Student: The target is a GrpB family protein from Pseudomonadota: MGKHLVAIHHIGSTAVPGLAAKPIIDILLEVITHDSSDITSALCASGYQARGENGMSGRRYYTKGLQGRRTHHVHAFIQGSPDIIRHLAFRDYLRKYPDIRDSYAAVKYAAQRDCRGESNVYCELKNAFVQTHQQRALALYPF

The starting binder is an antibody Fv: VH: QVQLVQSGAEVKKPGASVKVSCKASGYDFAFYAMHWVRQAPGQGLEWMGYILAILEFKKYNEKFKGKATMTSDTSASTAYMELSSLRSDDTAVYYCARAPGVSGGYAYWGQGTTVTVSS VL: DIVMTQSPSTLSASVGDRVTITCKASQSVGKDLAWYQQKPGKAPKLLISDASKLQSGVPSRFSGSGSGTEFTLTISSLQPDDFATYFCQQLDKEPYTFGQGTKLEIK

Folding the sequences together gives this model.
Amino acid sequence: MGKHLVAIHHIGSTAVPGLAAKPIIDILLEVITHDSSDITSALCASGYQARGENGMSGRRYYTKGLQGRRTHHVHAFIQGSPDIIRHLAFRDYLRKYPDIRDSYAAVKYAAQRDCRGESNVYCELKNAFVQTHQQRALALYPF
Amino acid sequence: QVQLVQSGAEVKKPGASVKVSCKASGYDFAFYAMHWVRQAPGQGLEWMGYILAILEFKKYNEKFKGKATMTSDTSASTAYMELSSLRSDDTAVYYCARAPGVSGGYAYWGQGTTVTVSS
Amino acid sequence: DIVMTQSPSTLSASVGDRVTITCKASQSVGKDLAWYQQKPGKAPKLLISDASKLQSGVPSRFSGSGSGTEFTLTISSLQPDDFATYFCQQLDKEPYTFGQGTKLEIK
């Protein structure tokens, strides 16, 4: 991937010890530019599929799987993107506060059931939880 | 205190295989590329490739594709280099090495593993 | 592949001398160049990164300069500990090639 890759971070639920999570590893890449073919070509040669922005402006999203199951999700952002700090701050916050981590796990489980059961109540609760705690996480994050 | 400790010297006959290990400590193994570099007796250094475990990503110098296989075991913080179908010109010291970040010059080196291939 | 050519291949010098080792790239590598020192039976030791950044713990008598295709490593006043082989490496494009080495010998 060469000099275009600035940093690699483990993010998402699997990056938080003690947080129940699907066995999918979420990785954040800080890159110099999205227009570098070096990063996309390297990831695709290693079995990743490029997904473009996939619903998040300013992201390049990549997925990798084994036998029909996702194993890795890669999120690439240009260095300086506020999305980098947002993900890292939330991860670090959940690492530091076990009671909030456990509350998040409960809300995620309820939301997963809710989405399959055609109700939006727990999905809305999850979104509110994330909005509230992400604001707190950003306020506490050391720059 | 990043440390890279390699397996001991190996003496092999032509046609055999060898697997060199590099055990890392003092950092989160999966998040840094582990490079492999070889040095034939009295010769310079050759970059062989790297492995980046968190992405399950490998890059080989084309010269060593088919000869070298890089693997890793993240739970053991260990990288491996396997050399197949050994020939006398595979005789070299093999190093693992790591940059301080995701790229850059190699600030950290293993002690080297001497592989000798002789009939 | 980017070919890195070092000169001289061997350099004889005395303690106290100022020595210069050069490294020429077959195409521009910007400032993505490292210098290493290697003593017999030891792993290489990083001296300089990014063409000119002195690594922590490396004596200030070592310095690097250059960009693009031509780079120099300078030892301002040679010490007994400096008799070794020196390698450059480009880190711009894979494969990350090394120069052939410069052996610095006592005169």

How does it sit?

Tutor: All structures and shifts in binding here are computed, not measured. HC and LC mark the binder's heavy and light chains, each numbered sequentially; unmarked residues are the target's.

In CDR-H2, HC L52, I54, L55 and F57 cover a largely nonpolar surface including the target's M1, I8, I27 and L43. HC Y50 hydrogen-bonds to the backbone of M1, and HC E56 forms a salt bridge with K64. HC F31 and HC V102 lie along the stretch from L5 to H10, while LC D32 and LC D92 pair with K3.

Student: HC S103, in CDR-H3, only grazes G2 and L5. What does HC S103F do?

Tutor: It brings a large predicted gain and is carried forward. The ring rests against M1, G2 and L5, probably burying nonpolar surface on the target's N-terminal loop that serine cannot cover.

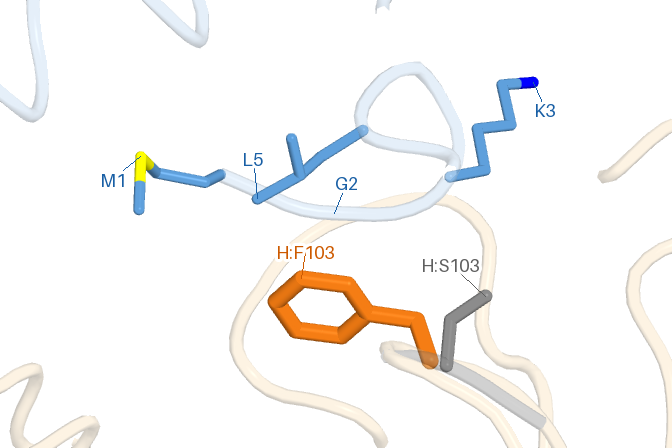
HC S103F beside M1, G2, K3 and L5, with the old side chain gray, the new one orange and target residues blue. Dashes in these pictures mark polar contacts in a single prediction; the discussion ignores those that don't recur across predictions.

Student: With that ring against M1, G2 and L5, what about HC F103Y?

Tutor: Tyrosine underperforms in silico. It contacts G2 and K3 but leaves M1 and L5, although HC I54 and HC E56 gain backbone hydrogen bonds. Accommodating the hydroxyl may pull the ring off its nonpolar partners.

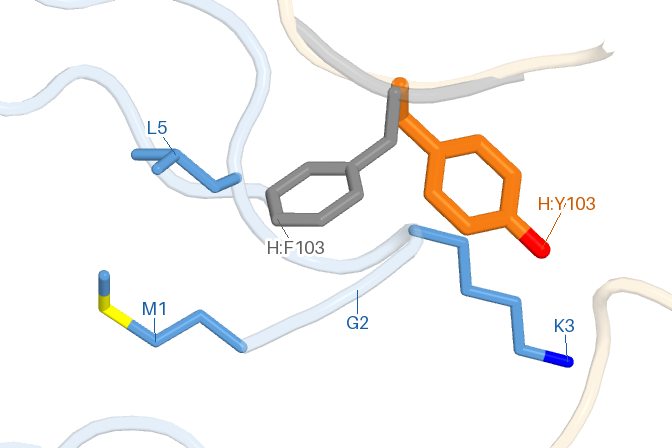
HC F103Y beside M1, G2, K3 and L5.

Student: HC F57 lies against M1 and the helix residues A42 and S46. How does HC F57R fare?

Tutor: It is far less likely to bind, by the model. No reliable placement emerges, so its contacts are unknown. A long, charged side chain plausibly suits this mostly nonpolar patch badly.

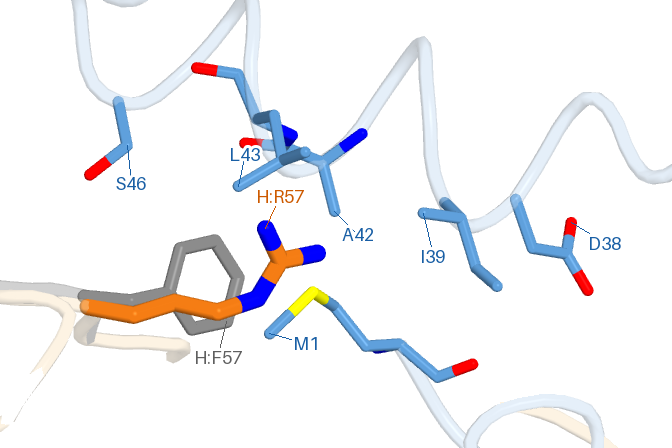
HC F57R laid onto the earlier design's pose, near M1, A42, L43 and S46.

Student: What if HC F103N puts an amide where the ring meets M1, G2 and L5?

Tutor: That is a predicted loss. Asparagine hydrogen-bonds to the backbone of G2 and L5, but such bonds compete with water and apparently do not repay the lost packing.

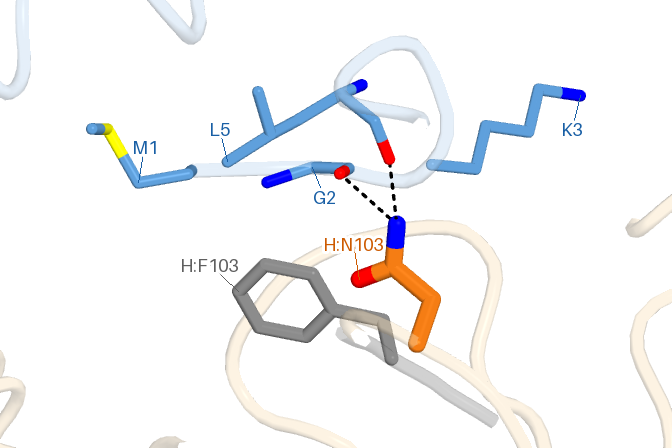
HC F103N beside M1, G2, K3 and L5.

Student: And HC F57V, replacing the ring that touches M1, A42 and S46?

Tutor: The modelled interface improves, so valine joins HC F103 in the best design so far. It touches only M1, but HC L55 now reaches L29 and LC D32 presses against K3. A smaller nonpolar residue may let its neighbors settle closer.

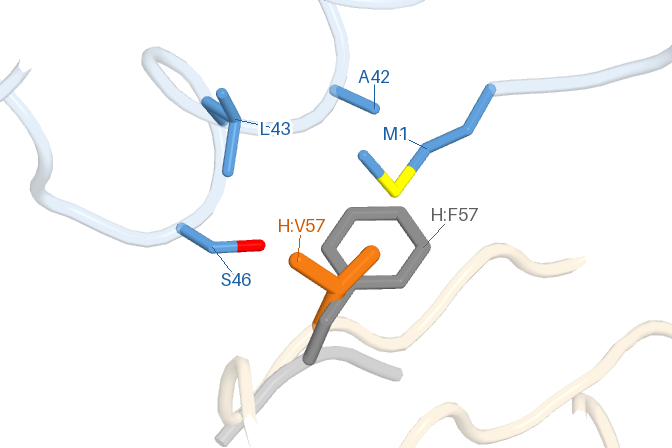
HC F57V beside M1, A42, L43 and S46.

Student: HC Y50 hydrogen-bonds to the backbone of M1. What happens with HC Y50L?

Tutor: The modelled interface deteriorates sharply. Leucine finds no lasting contact, and M1 also loses its packing with HC L55 and a backbone hydrogen bond with LC E94. HC I54 leaves I8 too. Tyrosine seems to position the target's terminus for several partners.

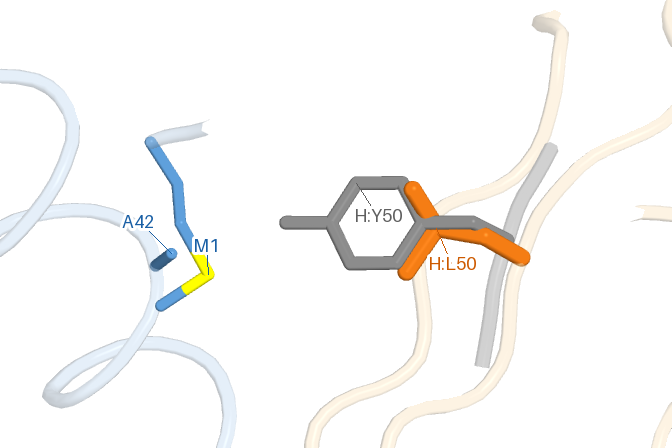
HC Y50L beside M1 and A42.

Student: HC F103S returns serine to the ring's place at M1, G2 and L5, now with HC V57 present. How does that compare?

Tutor: It is a poorer predicted binder. Serine merely brushes G2, K3 and L5. Some contacts appear elsewhere, but HC L55 loses M1 and L29, suggesting that the ring also helps seat CDR-H2.

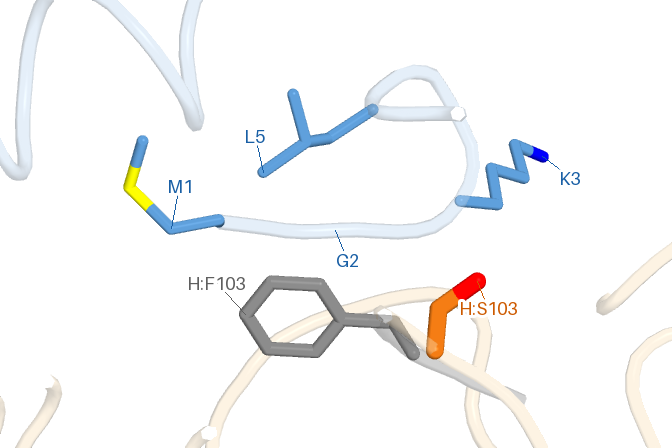
HC F103S beside M1, G2, K3 and L5.

Student: HC E56 pairs with K64 and leans on H72, both in strands. What does HC E56H give?

Tutor: A predicted loss. Histidine trades both contacts for a backbone hydrogen bond to S46. Being mostly neutral, it presumably cannot replace glutamate's attraction to the lysine.

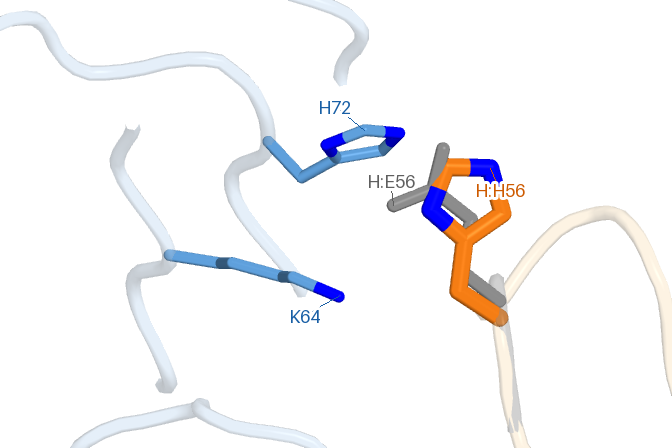
HC E56H beside K64 and H72.

Student: HC K58, also in CDR-H2, just skims S46. What about HC K58I?

Tutor: Predicted binding is about the same, and lysine stays. Isoleucine skims S46 too, so this position probably lies too far out for its chemistry to matter much.

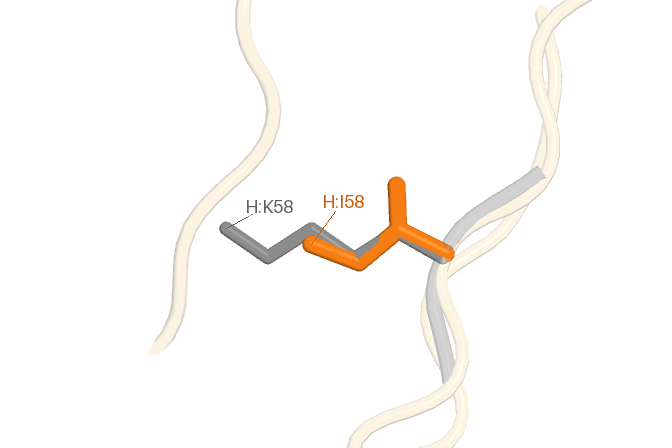
HC K58I, with no target residue close enough to draw.

Student: LC G30, in CDR-L1, has no regular partner on the target. How does the LC G30E trial go?

Tutor: It comes out about level in silico, so glycine stays. Glutamate does form a salt bridge with K3. That lysine already has two acidic partners, and a third may add little.

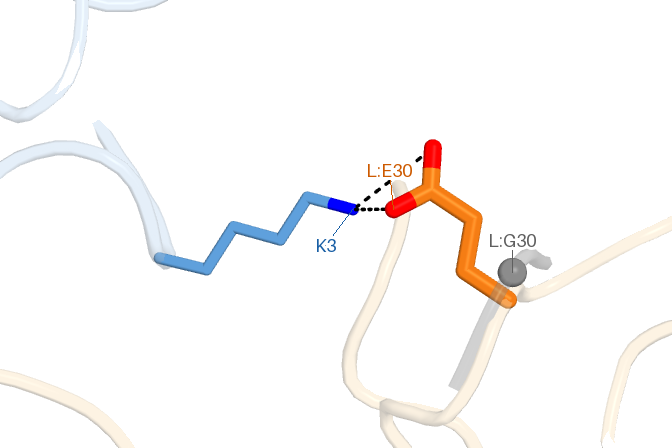
LC G30E beside K3.

Student: HC F103I offers M1, G2 and L5 a branched nonpolar side chain instead of the ring. What follows?

Tutor: A large predicted loss. Isoleucine touches G2 and K3, missing M1 and L5, while HC I54 leaves I8 and HC L55 leaves M1. Shape and reach seem to matter beyond hydrophobicity, though the contacts do not fully explain why it fares worse than serine.

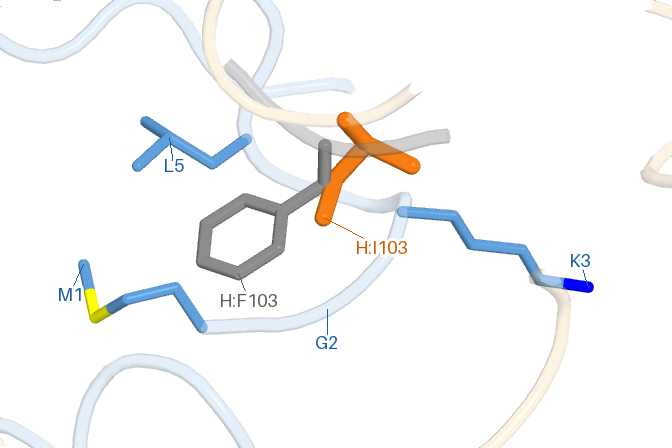
HC F103I beside M1, G2, K3 and L5.

Student: HC L52 rests on the strand residue I8. What does HC L52A do?

Tutor: It makes a much poorer predicted binder. Alanine holds no steady contact, HC I54 shifts from I8 to I25, and HC L55 loses L43. Shortening the side chain likely leaves a gap in the nonpolar cluster.

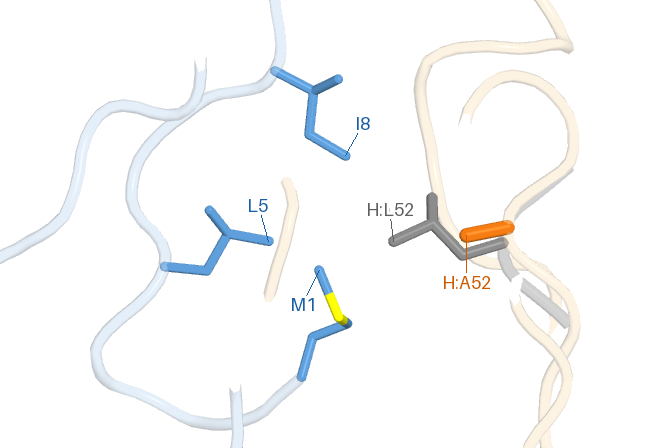
HC L52A beside M1, L5 and I8.

Student: HC V57 touches only M1. And HC V57Y?

Tutor: It is less likely to bind, by the model. Tyrosine keeps M1 and adds A42, but HC L55 loses L29 and HC I54 loses I8. As with phenylalanine here, a bulky ring may hinder its neighbors' fit.

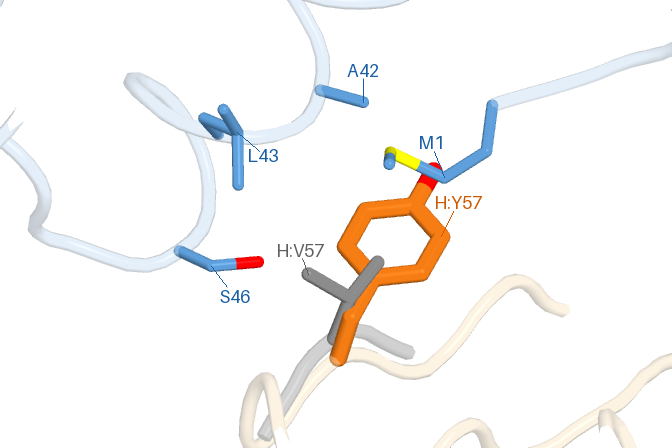
HC V57Y beside M1, A42, L43 and S46.

Student: Where glutamate meets K64 and H72, what comes of HC E56N?

Tutor: The modelled interface deteriorates badly. Asparagine loses both partners and makes a backbone hydrogen bond to S46. The missing charge is again a likely cause, but the contacts do not show why the cost exceeds histidine's.

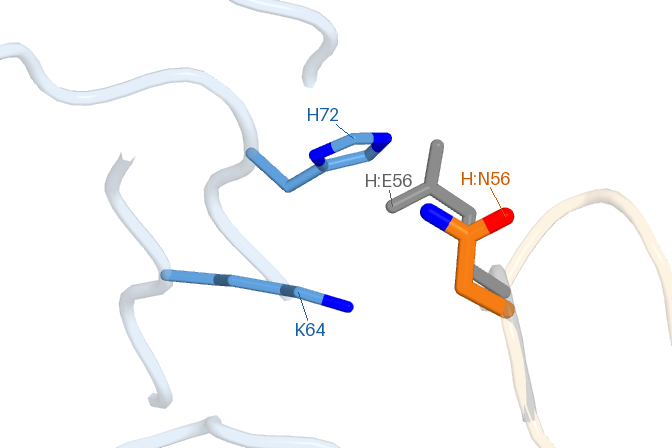
HC E56N beside K64 and H72.

Student: And HC E56S, at that same contact with K64 and H72?

Tutor: Serine underperforms in silico. It only brushes S46, K64 and H72, while HC K59 picks up A42. All three replacements lose the salt bridge, which points to glutamate's charge and reach.

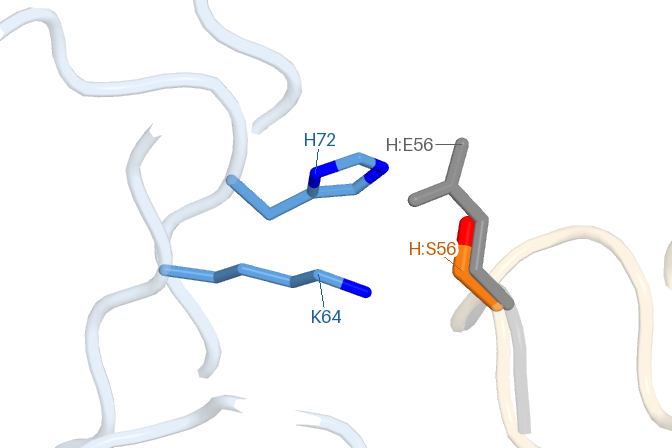
HC E56S beside K64 and H72.

Student: HC F31, in CDR-H1, lies against I8, H9 and H10. How does the change HC F31L fare?

Tutor: It outperforms the best design so far in silico and is kept. Leucine only grazes I8 and H10, but HC I54 moves from I8 onto H10 and I25. The benefit may come from making room for that neighbor.

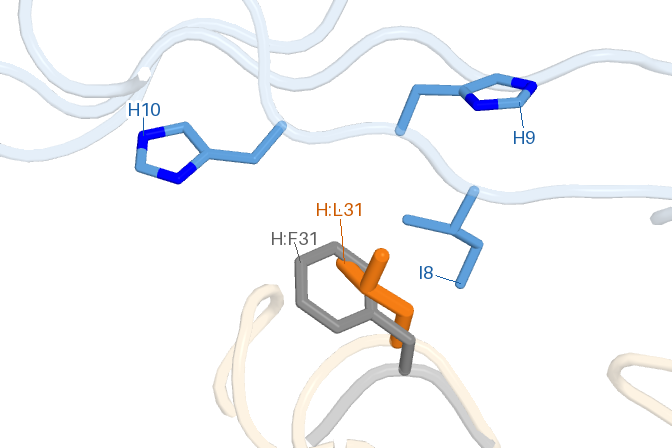
HC F31L beside I8, H9 and H10.

Student: What about HC L52F, enlarging the leucine that rests on I8?

Tutor: The predicted loss is large. The ring reaches M1, L5 and I8, and a few contacts form elsewhere, but HC L55 loses M1 and L43, and HC V57 moves from M1 to S46. It probably gains its contacts by crowding out its neighbors.

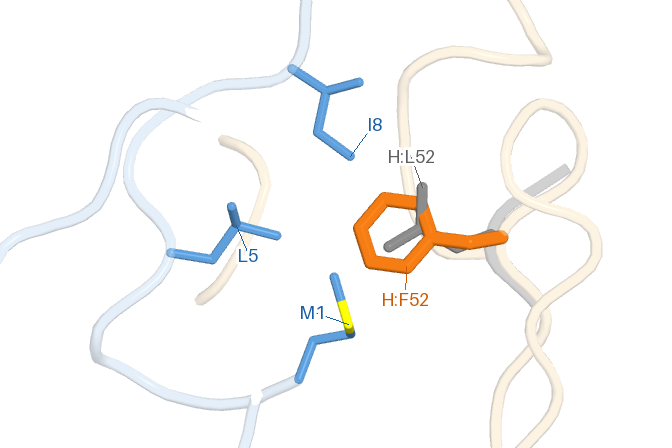
HC L52F beside M1, L5 and I8.

Student: Which design ranks highest overall?

Tutor: The one with HC F31L+F57V+S103F, a far better predicted binder than the start: VH: QVQLVQSGAEVKKPGASVKVSCKASGYDFALYAMHWVRQAPGQGLEWMGYILAILEVKKYNEKFKGKATMTSDTSASTAYMELSSLRSDDTAVYYCARAPGVFGGYAYWGQGTTVTVSS VL: DIVMTQSPSTLSASVGDRVTITCKASQSVGKDLAWYQQKPGKAPKLLISDASKLQSGVPSRFSGSGSGTEFTLTISSLQPDDFATYFCQQLDKEPYTFGQGTKLEIK

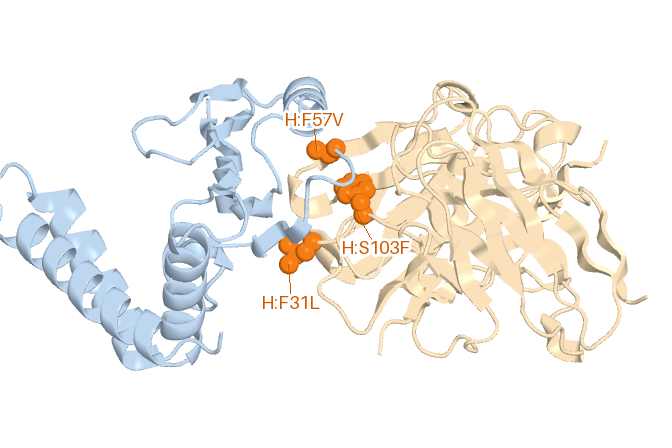
The whole final complex, with the target pale blue, the binder pale orange and side chains that differ from the start as orange spheres.

Student: So what does this target want from a binder?

Tutor: The predictions favor holding its N-terminal loop from several sides: phenylalanine at HC 103 over M1, G2 and L5, with HC Y50 and LC E94 hydrogen-bonding to the backbone of M1. Alongside, HC L52, I54, L55 and V102 supply aliphatic packing across the target's strands and nearby helix. Size matters, with leucine preferred to both alanine and phenylalanine at HC 52, and valine at HC 57 and leucine at HC 31 preferred to the rings tried there.

They also favor glutamate at HC 56 facing K64, while LC D32 and LC D92 appear sufficient for K3. They argue against losing the K64 salt bridge, swapping HC Y50 for leucine, placing arginine at HC 57, or putting polar or branched residues at HC 103. In these models, an added contact is best judged by what it does to the contacts around it.